The target is the transcriptional repressor PagR from Peptoniphilus.

Target sequence: MKKKIDKLENTAELLKVMAHPIRLRIVKNLIDNGPANVGSMQAKFHIPQPTVSSHLGKLRRAGILIANRNGTEIYYKVENEFILRLAKTLFKN

Starting antibody Fv, with heavy (HC) and light (LC) chains each numbered sequentially: VH: QVQLVQSGAEVKKPGASVKVSCKGSGYTFTRSEIHWVRQAPGQRLEWIGEILPGYHWIKYNQKFKGRVTLTVDISASTAYMELSSLRSEDTAVYYCARIGYWTINNIKTEIWGQGTLVTVSS VL: DVVMTQSPLSLPVTPGEPASISCRSSQSLYNRYNPAMLNWYLQKPGQSPQLLIYGVDLRYSGVPDRFSGSGSGTDFTLKISRVEAEDVGVYYCMQSTQDPNTFGQGTKVEIK

Backbone model:
């Protein structure tokens, strides 16, 4: 019982973090087009860098994205198995 | 249909370098990570690092402290693992593996190469 | 590094009987939003490792349903409901929740 309740609370928090148009766009882009840095997403979405960085931070802290430093840039990728499987349904055309 | 074919066995002296190749076929080379894993005789599997061809995504196990370099040749659909300053304890079978998934269909796929024996002896 | 500890290290089995392999991590693999990234592999004699279970309990494509995974936190289990002769080999757990990815020592399953 306690473990199932904790799982539902964690799932609810995950869905709450996903529930934003910019964050959904970031997640979709990373799944469709592979790892990307802030600059490339800023350019693609036409959204100010501080705004993109803030949303990336929320997604990373929630465990939806992982970050890895390559050279002078930080790249982000979706590696969360639940999110990858959810995205198949969520972004279905 | 999906295959990873590795280069043949190598015998090296301590202090030398070795470069193992891993050629992929039957899939889009730039849509899957290539991981490198080794297994010394009688020991557990040990993760070396990963690379995603065509992207700025490379991770290394810090245990190897700059002795390992992962590269790719996208036109040849081939990944490479180079290990320098070889020691006798580097004697192992080295595997490449296509691990993880990143596709529109989100289908998990994982295929391993046949392994490459690297023997380091004086 | 997260240390993965398997038990037993040797598991003689009779075909048709169940088998169970335990894997314990030195740190919790569960985090608030991520399921544990815990895989099980089989390495048959003379072969490369092959994926059986990923994400704790998800069967890889083509893996028979007699294989199942479970667990959370630090304690994980692979079960084989009815062992078959082709199931012999060395079983490894691996975590990829924390860098670097780390494997257990292996459990050798063989026919008694």
């Amino acid at each position: 019982m306690k473990k199932k309740i904790d799982k539902l609370e964690n799932t609810a928090e995950l869905l709450k973090v996903m529930a934003h148009p910019i964050r959904l766009r970031i997640v979709k882009n990373l799944i469709d087009n592979g790892p990307a840095n802030v600059g490339s997403m800023q350019a693609k979405f036409h959204i100010p860098q501080p705004t993109v960085s803030s949303h990336l931070g929320k997604l990373r802290r929630a465990g939806i994205l992982i970050a890895n430093r390559n050279g002078t840039e930080i790249y982000y990728k979706v590696e969360n198995e639940f999110i990858l499987r959810l995205a198949k349904t969520l972004f279905k055309n | 249909q999906v295959q990873l074919v590795q280069s043949g066995a190598e015998v090296k002296k301590p202090g030398a370098s070795v470069k193992v190749s891993c050629k992929g076929s039957g899939y889009t080379f730039t849509r899957s990570e290539i991981h490198w894993v080794r297994q010394a005789p009688g020991q557990r599997l040990e993760w070396i690092g990963e690379i995603l061809p065509g992207y700025h995504w490379i991770k290394y196990n810090q245990k190897f402290k700059g002795r390992v370099t992962l590269t790719v040749d996208i036109s040849a659909s081939t990944a490479y693992m180079e290990l320098s300053s070889l020691r006798s304890e580097d004697t192992a079978v080295y595997y490449c593996a296509r691990i993880g998934y990143w596709t529109i269909n989100n289908i998990k796929t994982e295929i391993w190469g046949q392994g490459t024996l690297v023997t380091v002896s004086s | 590094d997260v240390v993965m500890t398997q038990s037993p290290l040797s598991l003689p089995v009779t075909p048709g009987e169940p088998a169970s392999i335990s894997c314990r991590s030195s740190q919790s693999l569960y985090n608030r939003y991520n399921p544990a990234m815990l895989n099980w592999y089989l390495q048959k004699p003379g072969q490369s490792p092959q994926l059986l279970i990923y994400g704790v309990d998800l069967r890889y494509s083509g893996v028979p349903d007699r294989f199942s995974g479970s667990g959370s936190g630090t304690d994980f289990t692979l079960k084989i409901s009815r062992v078959e002769a082709e199931d012999v080999g060395v079983y490894y757990c691996m975590q990829s929740t924390q860098d670097p990815n780390t494997f257990g020592q292996g459990t050798k399953v063989e026919i008694k």

All structures and binding outcomes here are computed predictions, not laboratory measurements.

Would HC His56 to Gly, in CDR-H2, be a step backward for this binder?

Result: Yes, predicted binding worsens sharply. HC His56 rests against target Tyr75 and makes a backbone hydrogen bond to target Asn70. The mutant has no reliable pose, but glycine presumably gives up that packing and loosens the loop.

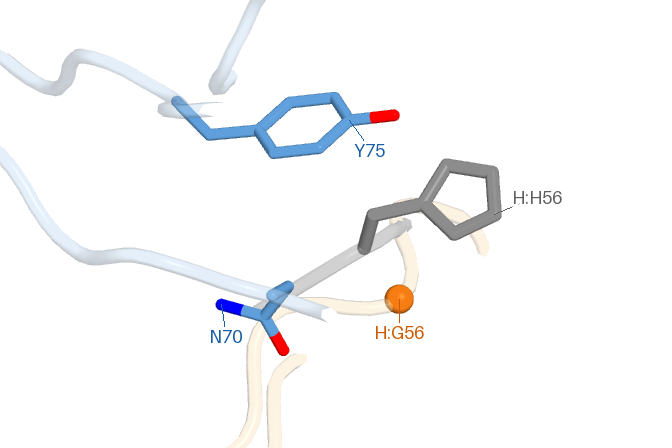
HC His56 to Gly, overlaid on the parent pose, with the old side chain gray, the new residue orange and target Asn70 and Tyr75 blue. In every panel, a dashed line is a polar contact in that particular model; the discussion ignores those that don't recur across predictions.

Does HC Trp57 to Phe, in CDR-H2, strengthen or weaken the complex?

Result: It greatly weakens the modelled complex. The tryptophan lies against target Pro35 and the strand residues Ile66, Asn68, Tyr75, Tyr76 and Lys77. Phenylalanine yields no convincing pose; although aromatic, it is probably too small to span this surface.

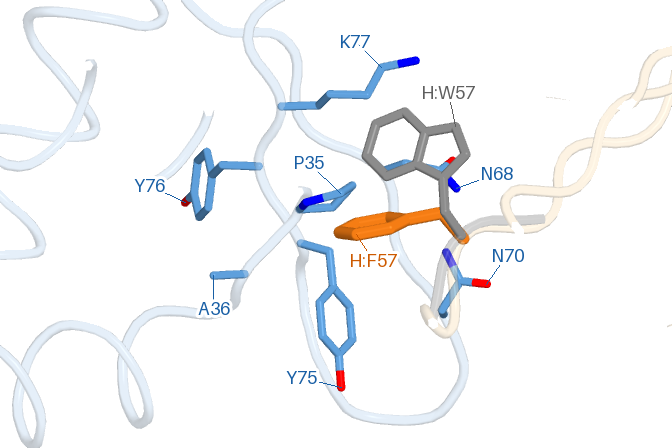
HC Trp57 to Phe, overlaid on the parent pose near target Pro35, Asn68 and Tyr75.

If the binder carried HC Arg31 to His, in CDR-H1, would its binding get stronger?

Result: No, predicted binding stays about the same. Arginine only grazes target Asp32, so little seems to be lost when histidine makes no lasting contact. LC Asn34 also stops packing against target Gly63. The substitution is not kept.

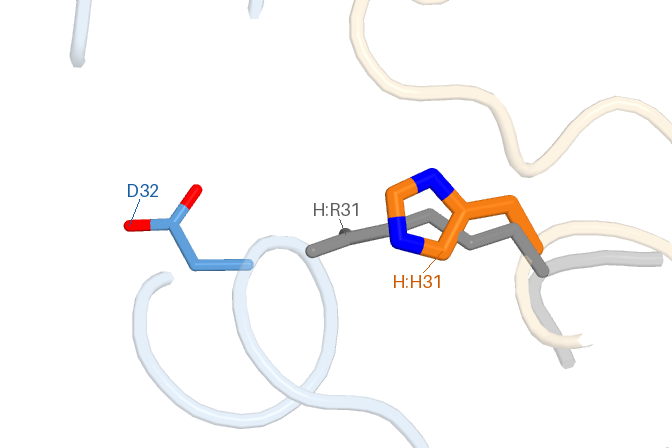
HC Arg31 to His beside target Asp32.

Do HC Trp57 to Gln and, in CDR-H3, HC Tyr101 to Val make a better or a worse binder?

Result: A much worse binder is predicted, with no dependable pose. The pair removes both the broad indole ring and the tyrosine ring that leans on target Leu84. Their shares of the loss cannot be separated.

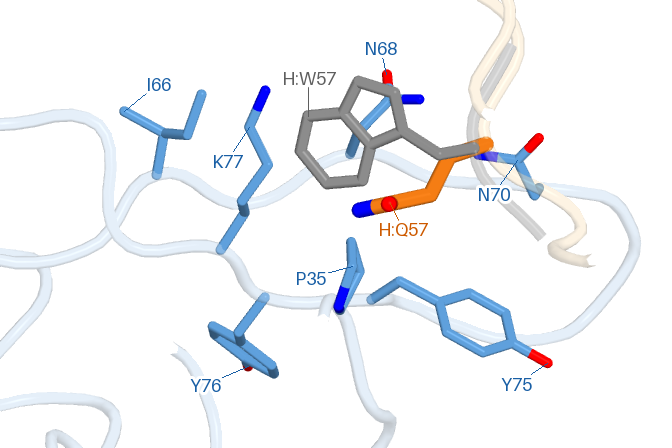
HC Trp57 to Gln, overlaid on the parent pose near target Pro35, Ile66 and Tyr75.

Does the HC Glu50 to Arg mutant, altered in CDR-H2, gain or lose affinity?

Result: It loses a great deal of predicted affinity. Glutamate only brushes target Lys77, but a longer, positive arginine could repel that lysine or crowd its neighbours. No trustworthy pose is available to check this.

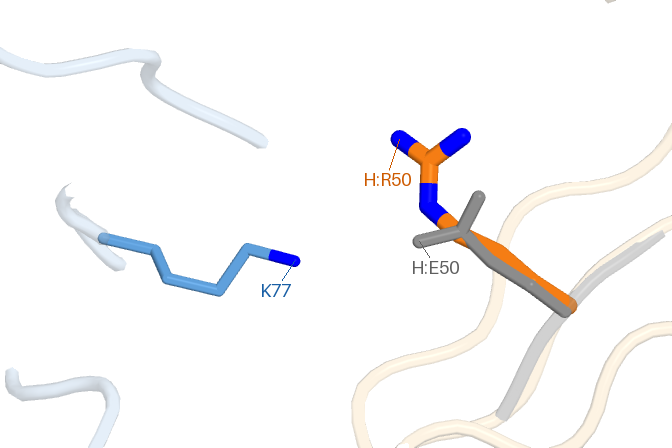
HC Glu50 to Arg, overlaid on the parent pose beside target Lys77.

Can I order HC Glu33 to Ser, in CDR-H1, without worrying about losing binding?

Result: No, binding is expected to drop steeply. HC Glu33 forms a salt bridge with target Lys77, which a short, neutral serine cannot replace. The mutant finds no settled pose, suggesting that this charge pair helps anchor the antibody.

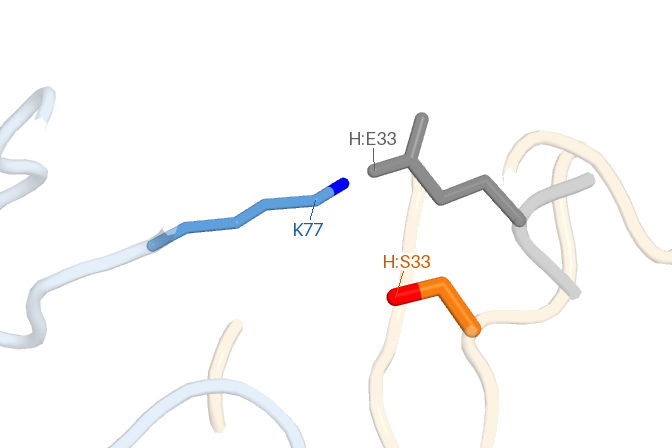
HC Glu33 to Ser beside target Lys77.

Would HC His56 to Gly together with HC Asn106 to Lys, in CDR-H3, be a step backward?

Result: Yes, predicted binding worsens. HC Asn106 lightly touches target Leu84, Arg85 and Lys88. The loss is smaller than with the glycine alone, so lysine may compensate a little, though without a reliable pose the contacts cannot say how.

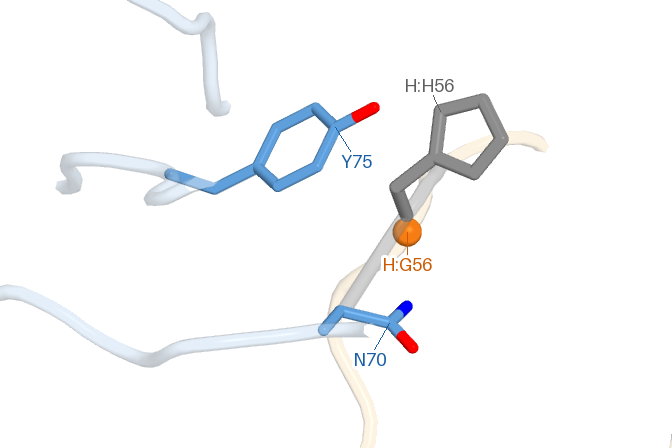
HC His56 to Gly near target Asn70 and Tyr75.

Does HC Trp57 to Val strengthen or weaken the complex?

Result: It severely weakens the modelled complex, leaving the pose uncertain. Valine is hydrophobic but short, and probably cannot reach across target Pro35 and the adjoining strands as tryptophan does.

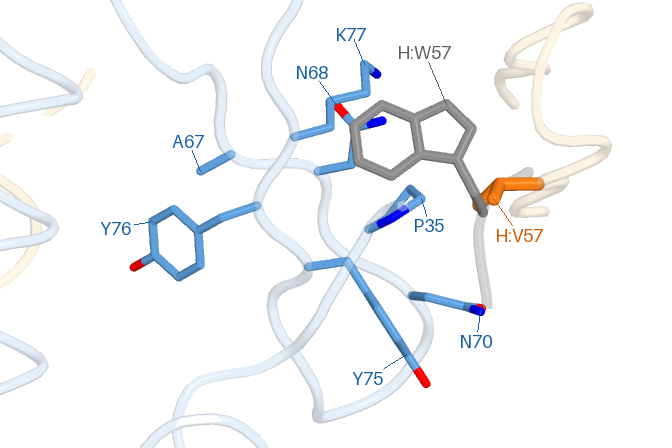
HC Trp57 to Val near target Pro35, Asn68 and Tyr75.

If the binder carried HC Trp57 to Met, would its binding get stronger?

Result: No, predicted binding becomes far weaker, and no clear pose emerges. Methionine offers more reach than valine, but its thin, flexible chain seems a poor substitute for a rigid, flat ring.

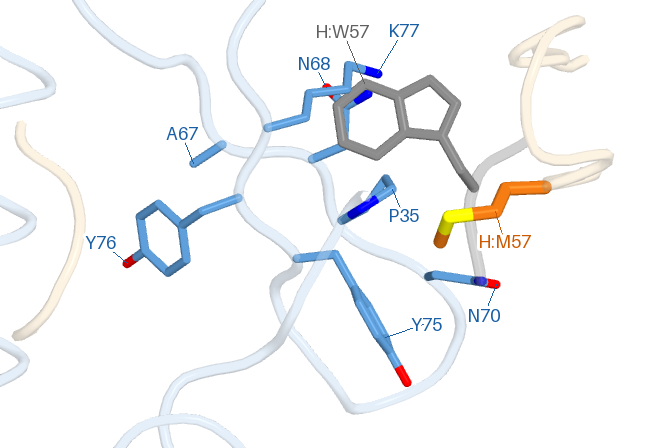
HC Trp57 to Met near target Pro35, Tyr75 and Lys77.

Could you assess whether HC Trp57 to Leu makes a better or a worse binder?

Result: A far worse binder in the prediction, again without a dependable pose. Alongside phenylalanine, valine and methionine, leucine suggests that this patch needs tryptophan's size and shape, beyond simple hydrophobicity.

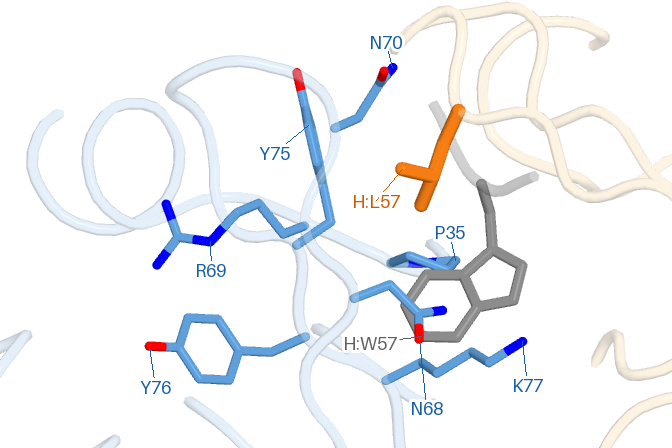
HC Trp57 to Leu near target Pro35, Asn68 and Tyr75.

Does the mutant combining HC Leu52 to Ile, in CDR-H2, and LC Met37 to Asn, in CDR-L1, gain or lose affinity?

Result: It gains predicted affinity, and both substitutions enter the parent sequence. Isoleucine keeps leucine's contact with target Pro35 and adds packing against target Lys77. Methionine's packing against target Glu79 gives way to asparagine's glancing contacts with target Glu79 and Glu81. Either the new branching or a polar residue beside this acidic stretch could be responsible.

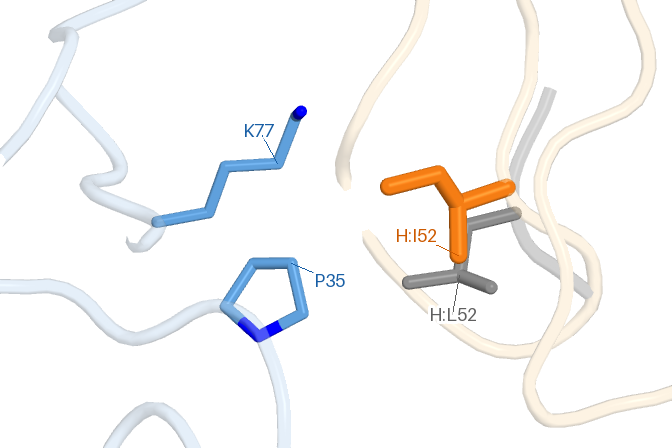
HC Leu52 to Ile beside target Pro35 and Lys77.

Can I order HC Ile107 to Asp, in CDR-H3, on this new parent sequence without losing binding?

Result: Yes, binding is expected to improve. Isoleucine has no stable target contact, whereas aspartate forms a salt bridge with Lys88 on a target helix, a plausible source of the gain. LC Asn37 also picks up a hydrogen bond to the backbone of target Glu79. The substitution is carried forward.

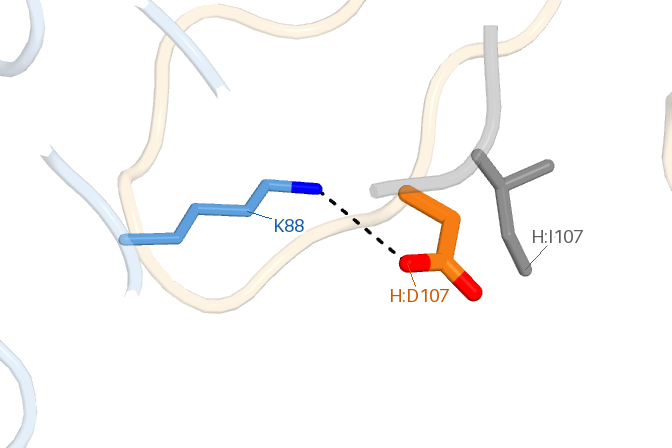
HC Ile107 to Asp beside target Lys88.

Would HC Thr103 to Gly, in CDR-H3, be a step backward?

Result: No, it is a predicted step forward and joins the parent sequence. Threonine only skims target Ile31, while glycine hydrogen-bonds to it, backbone to backbone. Neighbouring HC Ile104 gains packing against target Ile31 and Ala87 and a backbone hydrogen bond to target Asp32. Removing the side chain probably lets the loop settle closer to the helices.

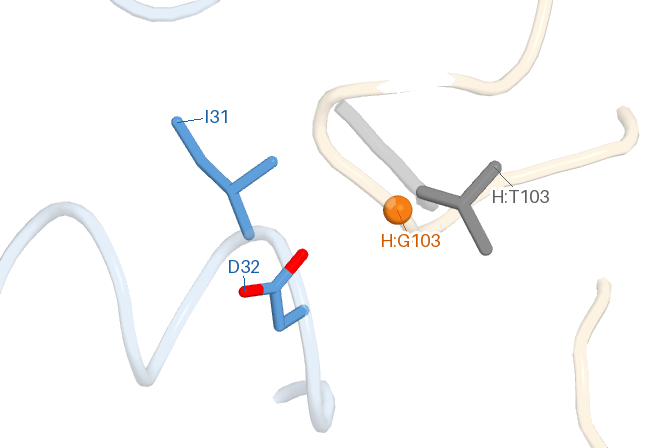
HC Thr103 to Gly near target Ile31 and Asp32.

Do HC Ile58 to Thr, in CDR-H2, and LC Asn37 to Gly strengthen or weaken the complex?

Result: They greatly weaken the modelled complex. Threonine keeps the backbone hydrogen bond to target Asn68 and adds a bond to target Asn70. Glycine, however, loses the hydrogen bonds that LC Asn37 now makes to the backbone of target Glu79 and Glu81, plus its packing against target Asn80. Packing also disappears between HC Glu33 and target Lys77, LC Arg32 and target Ala62, and LC Asn34 and target Leu14. The contacts point toward the glycine, but neither substitution is tested alone.

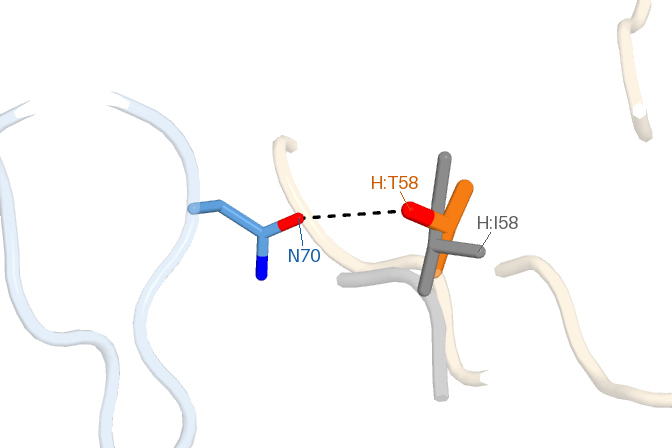
HC Ile58 to Thr beside target Asn70.

If the binder carried HC Ile52 to Glu, would its binding get stronger?

Result: No, predicted binding weakens instead. Isoleucine sits against target Pro35 and Lys77, whereas glutamate scarcely reaches the proline and forms no salt bridge with the lysine. HC Tyr55 loses its hold on target Asn33, and HC Glu33 its packing against target Lys77. New contacts elsewhere, with target Gly63, Ala67 and Asn70, apparently do not make up for the lost nonpolar fit.

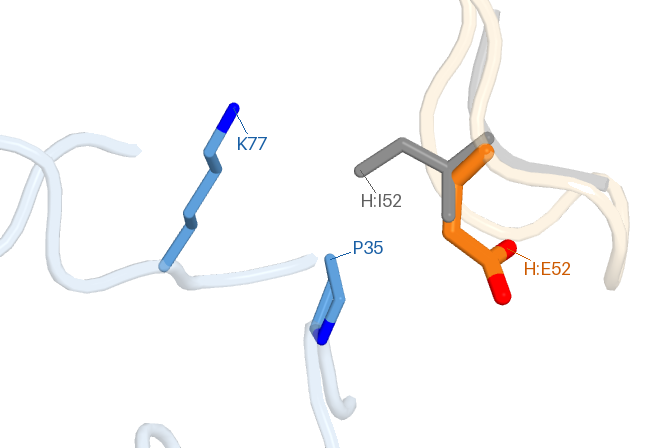
HC Ile52 to Glu beside target Pro35 and Lys77.

Do HC Trp57 to Asp and, in CDR-L1, LC Asn34 to Leu make a better or a worse binder?

Result: A far worse binder is predicted, with no reliable pose. Aspartate removes the indole's broad packing. LC Asn34 nestles against target Leu14 and Asn80 and hydrogen-bonds to the backbone of target Ala62 and Gly63, bonds that leucine's side chain cannot form. Both changes may contribute.

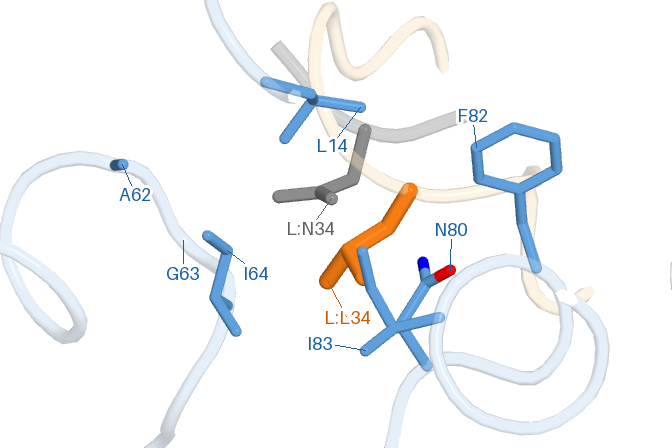
LC Asn34 to Leu, overlaid on the parent pose near target Leu14, Ala62, Gly63 and Asn80.

Does the mutant pairing HC Trp57 to Glu with LC Pro35 to His, in CDR-L1, gain or lose affinity?

Result: Its predicted affinity falls sharply, and its pose is uncertain. Glutamate puts a charge where the indole packs. LC Pro35 touches target Phe82 and makes a backbone hydrogen bond to target Asn80, an arrangement that histidine may distort. The two effects remain entangled.

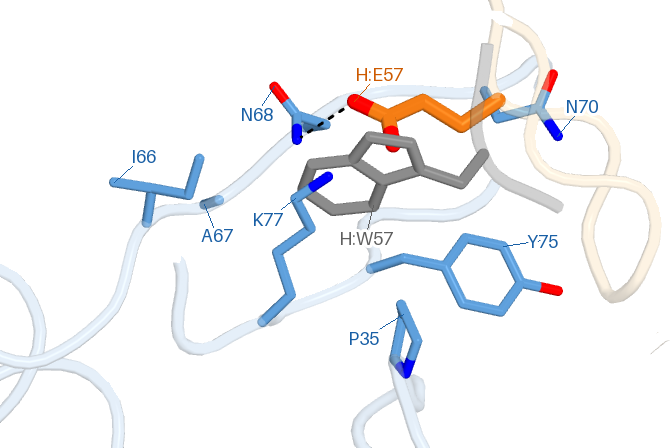
HC Trp57 to Glu near target Pro35, Ile66, Tyr75 and Lys77.

The best design overall carries HC Leu52 to Ile, HC Thr103 to Gly, HC Ile107 to Asp and LC Met37 to Asn. It is predicted to bind far better than the start, with moderate confidence in its modelled interface.

Final sequence: VH: QVQLVQSGAEVKKPGASVKVSCKGSGYTFTRSEIHWVRQAPGQRLEWIGEIIPGYHWIKYNQKFKGRVTLTVDISASTAYMELSSLRSEDTAVYYCARIGYWGINNDKTEIWGQGTLVTVSS VL: DVVMTQSPLSLPVTPGEPASISCRSSQSLYNRYNPANLNWYLQKPGQSPQLLIYGVDLRYSGVPDRFSGSGSGTDFTLKISRVEAEDVGVYYCMQSTQDPNTFGQGTKVEIK

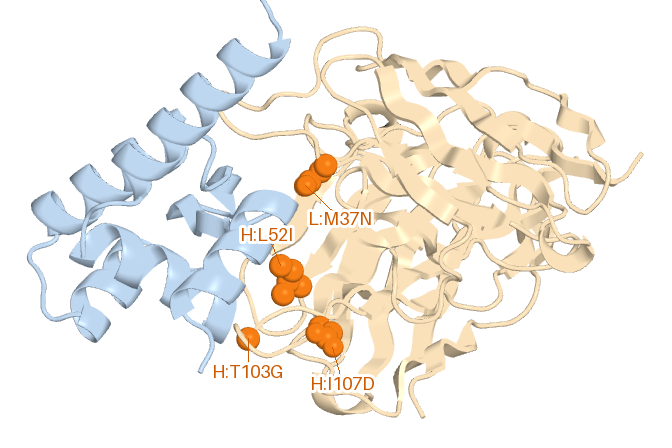
The whole final complex, with the target pale blue, the binder pale orange and side chains that differ from the start as orange spheres.

The predictions favor a binder that covers target Pro35 and the nearby strands with tryptophan at HC 57, supported by histidine at HC 56. Around target Lys77, they favor glutamates at HC 33 and HC 50 and a branched nonpolar residue at HC 52. Against the target helices, they prefer glycine at HC 103, which appears to bring HC Ile104 into contact, and aspartate at HC 107, although its salt bridge is not among the final model's contacts. Asparagines at LC 34 and LC 37 suit the target's exposed backbone, on evidence from paired substitutions only.

The changes to avoid, by these predictions, are shrinking HC Trp57, removing the HC His56 side chain, neutralizing HC Glu33, reversing the charge of HC Glu50 and placing an acid at HC 52.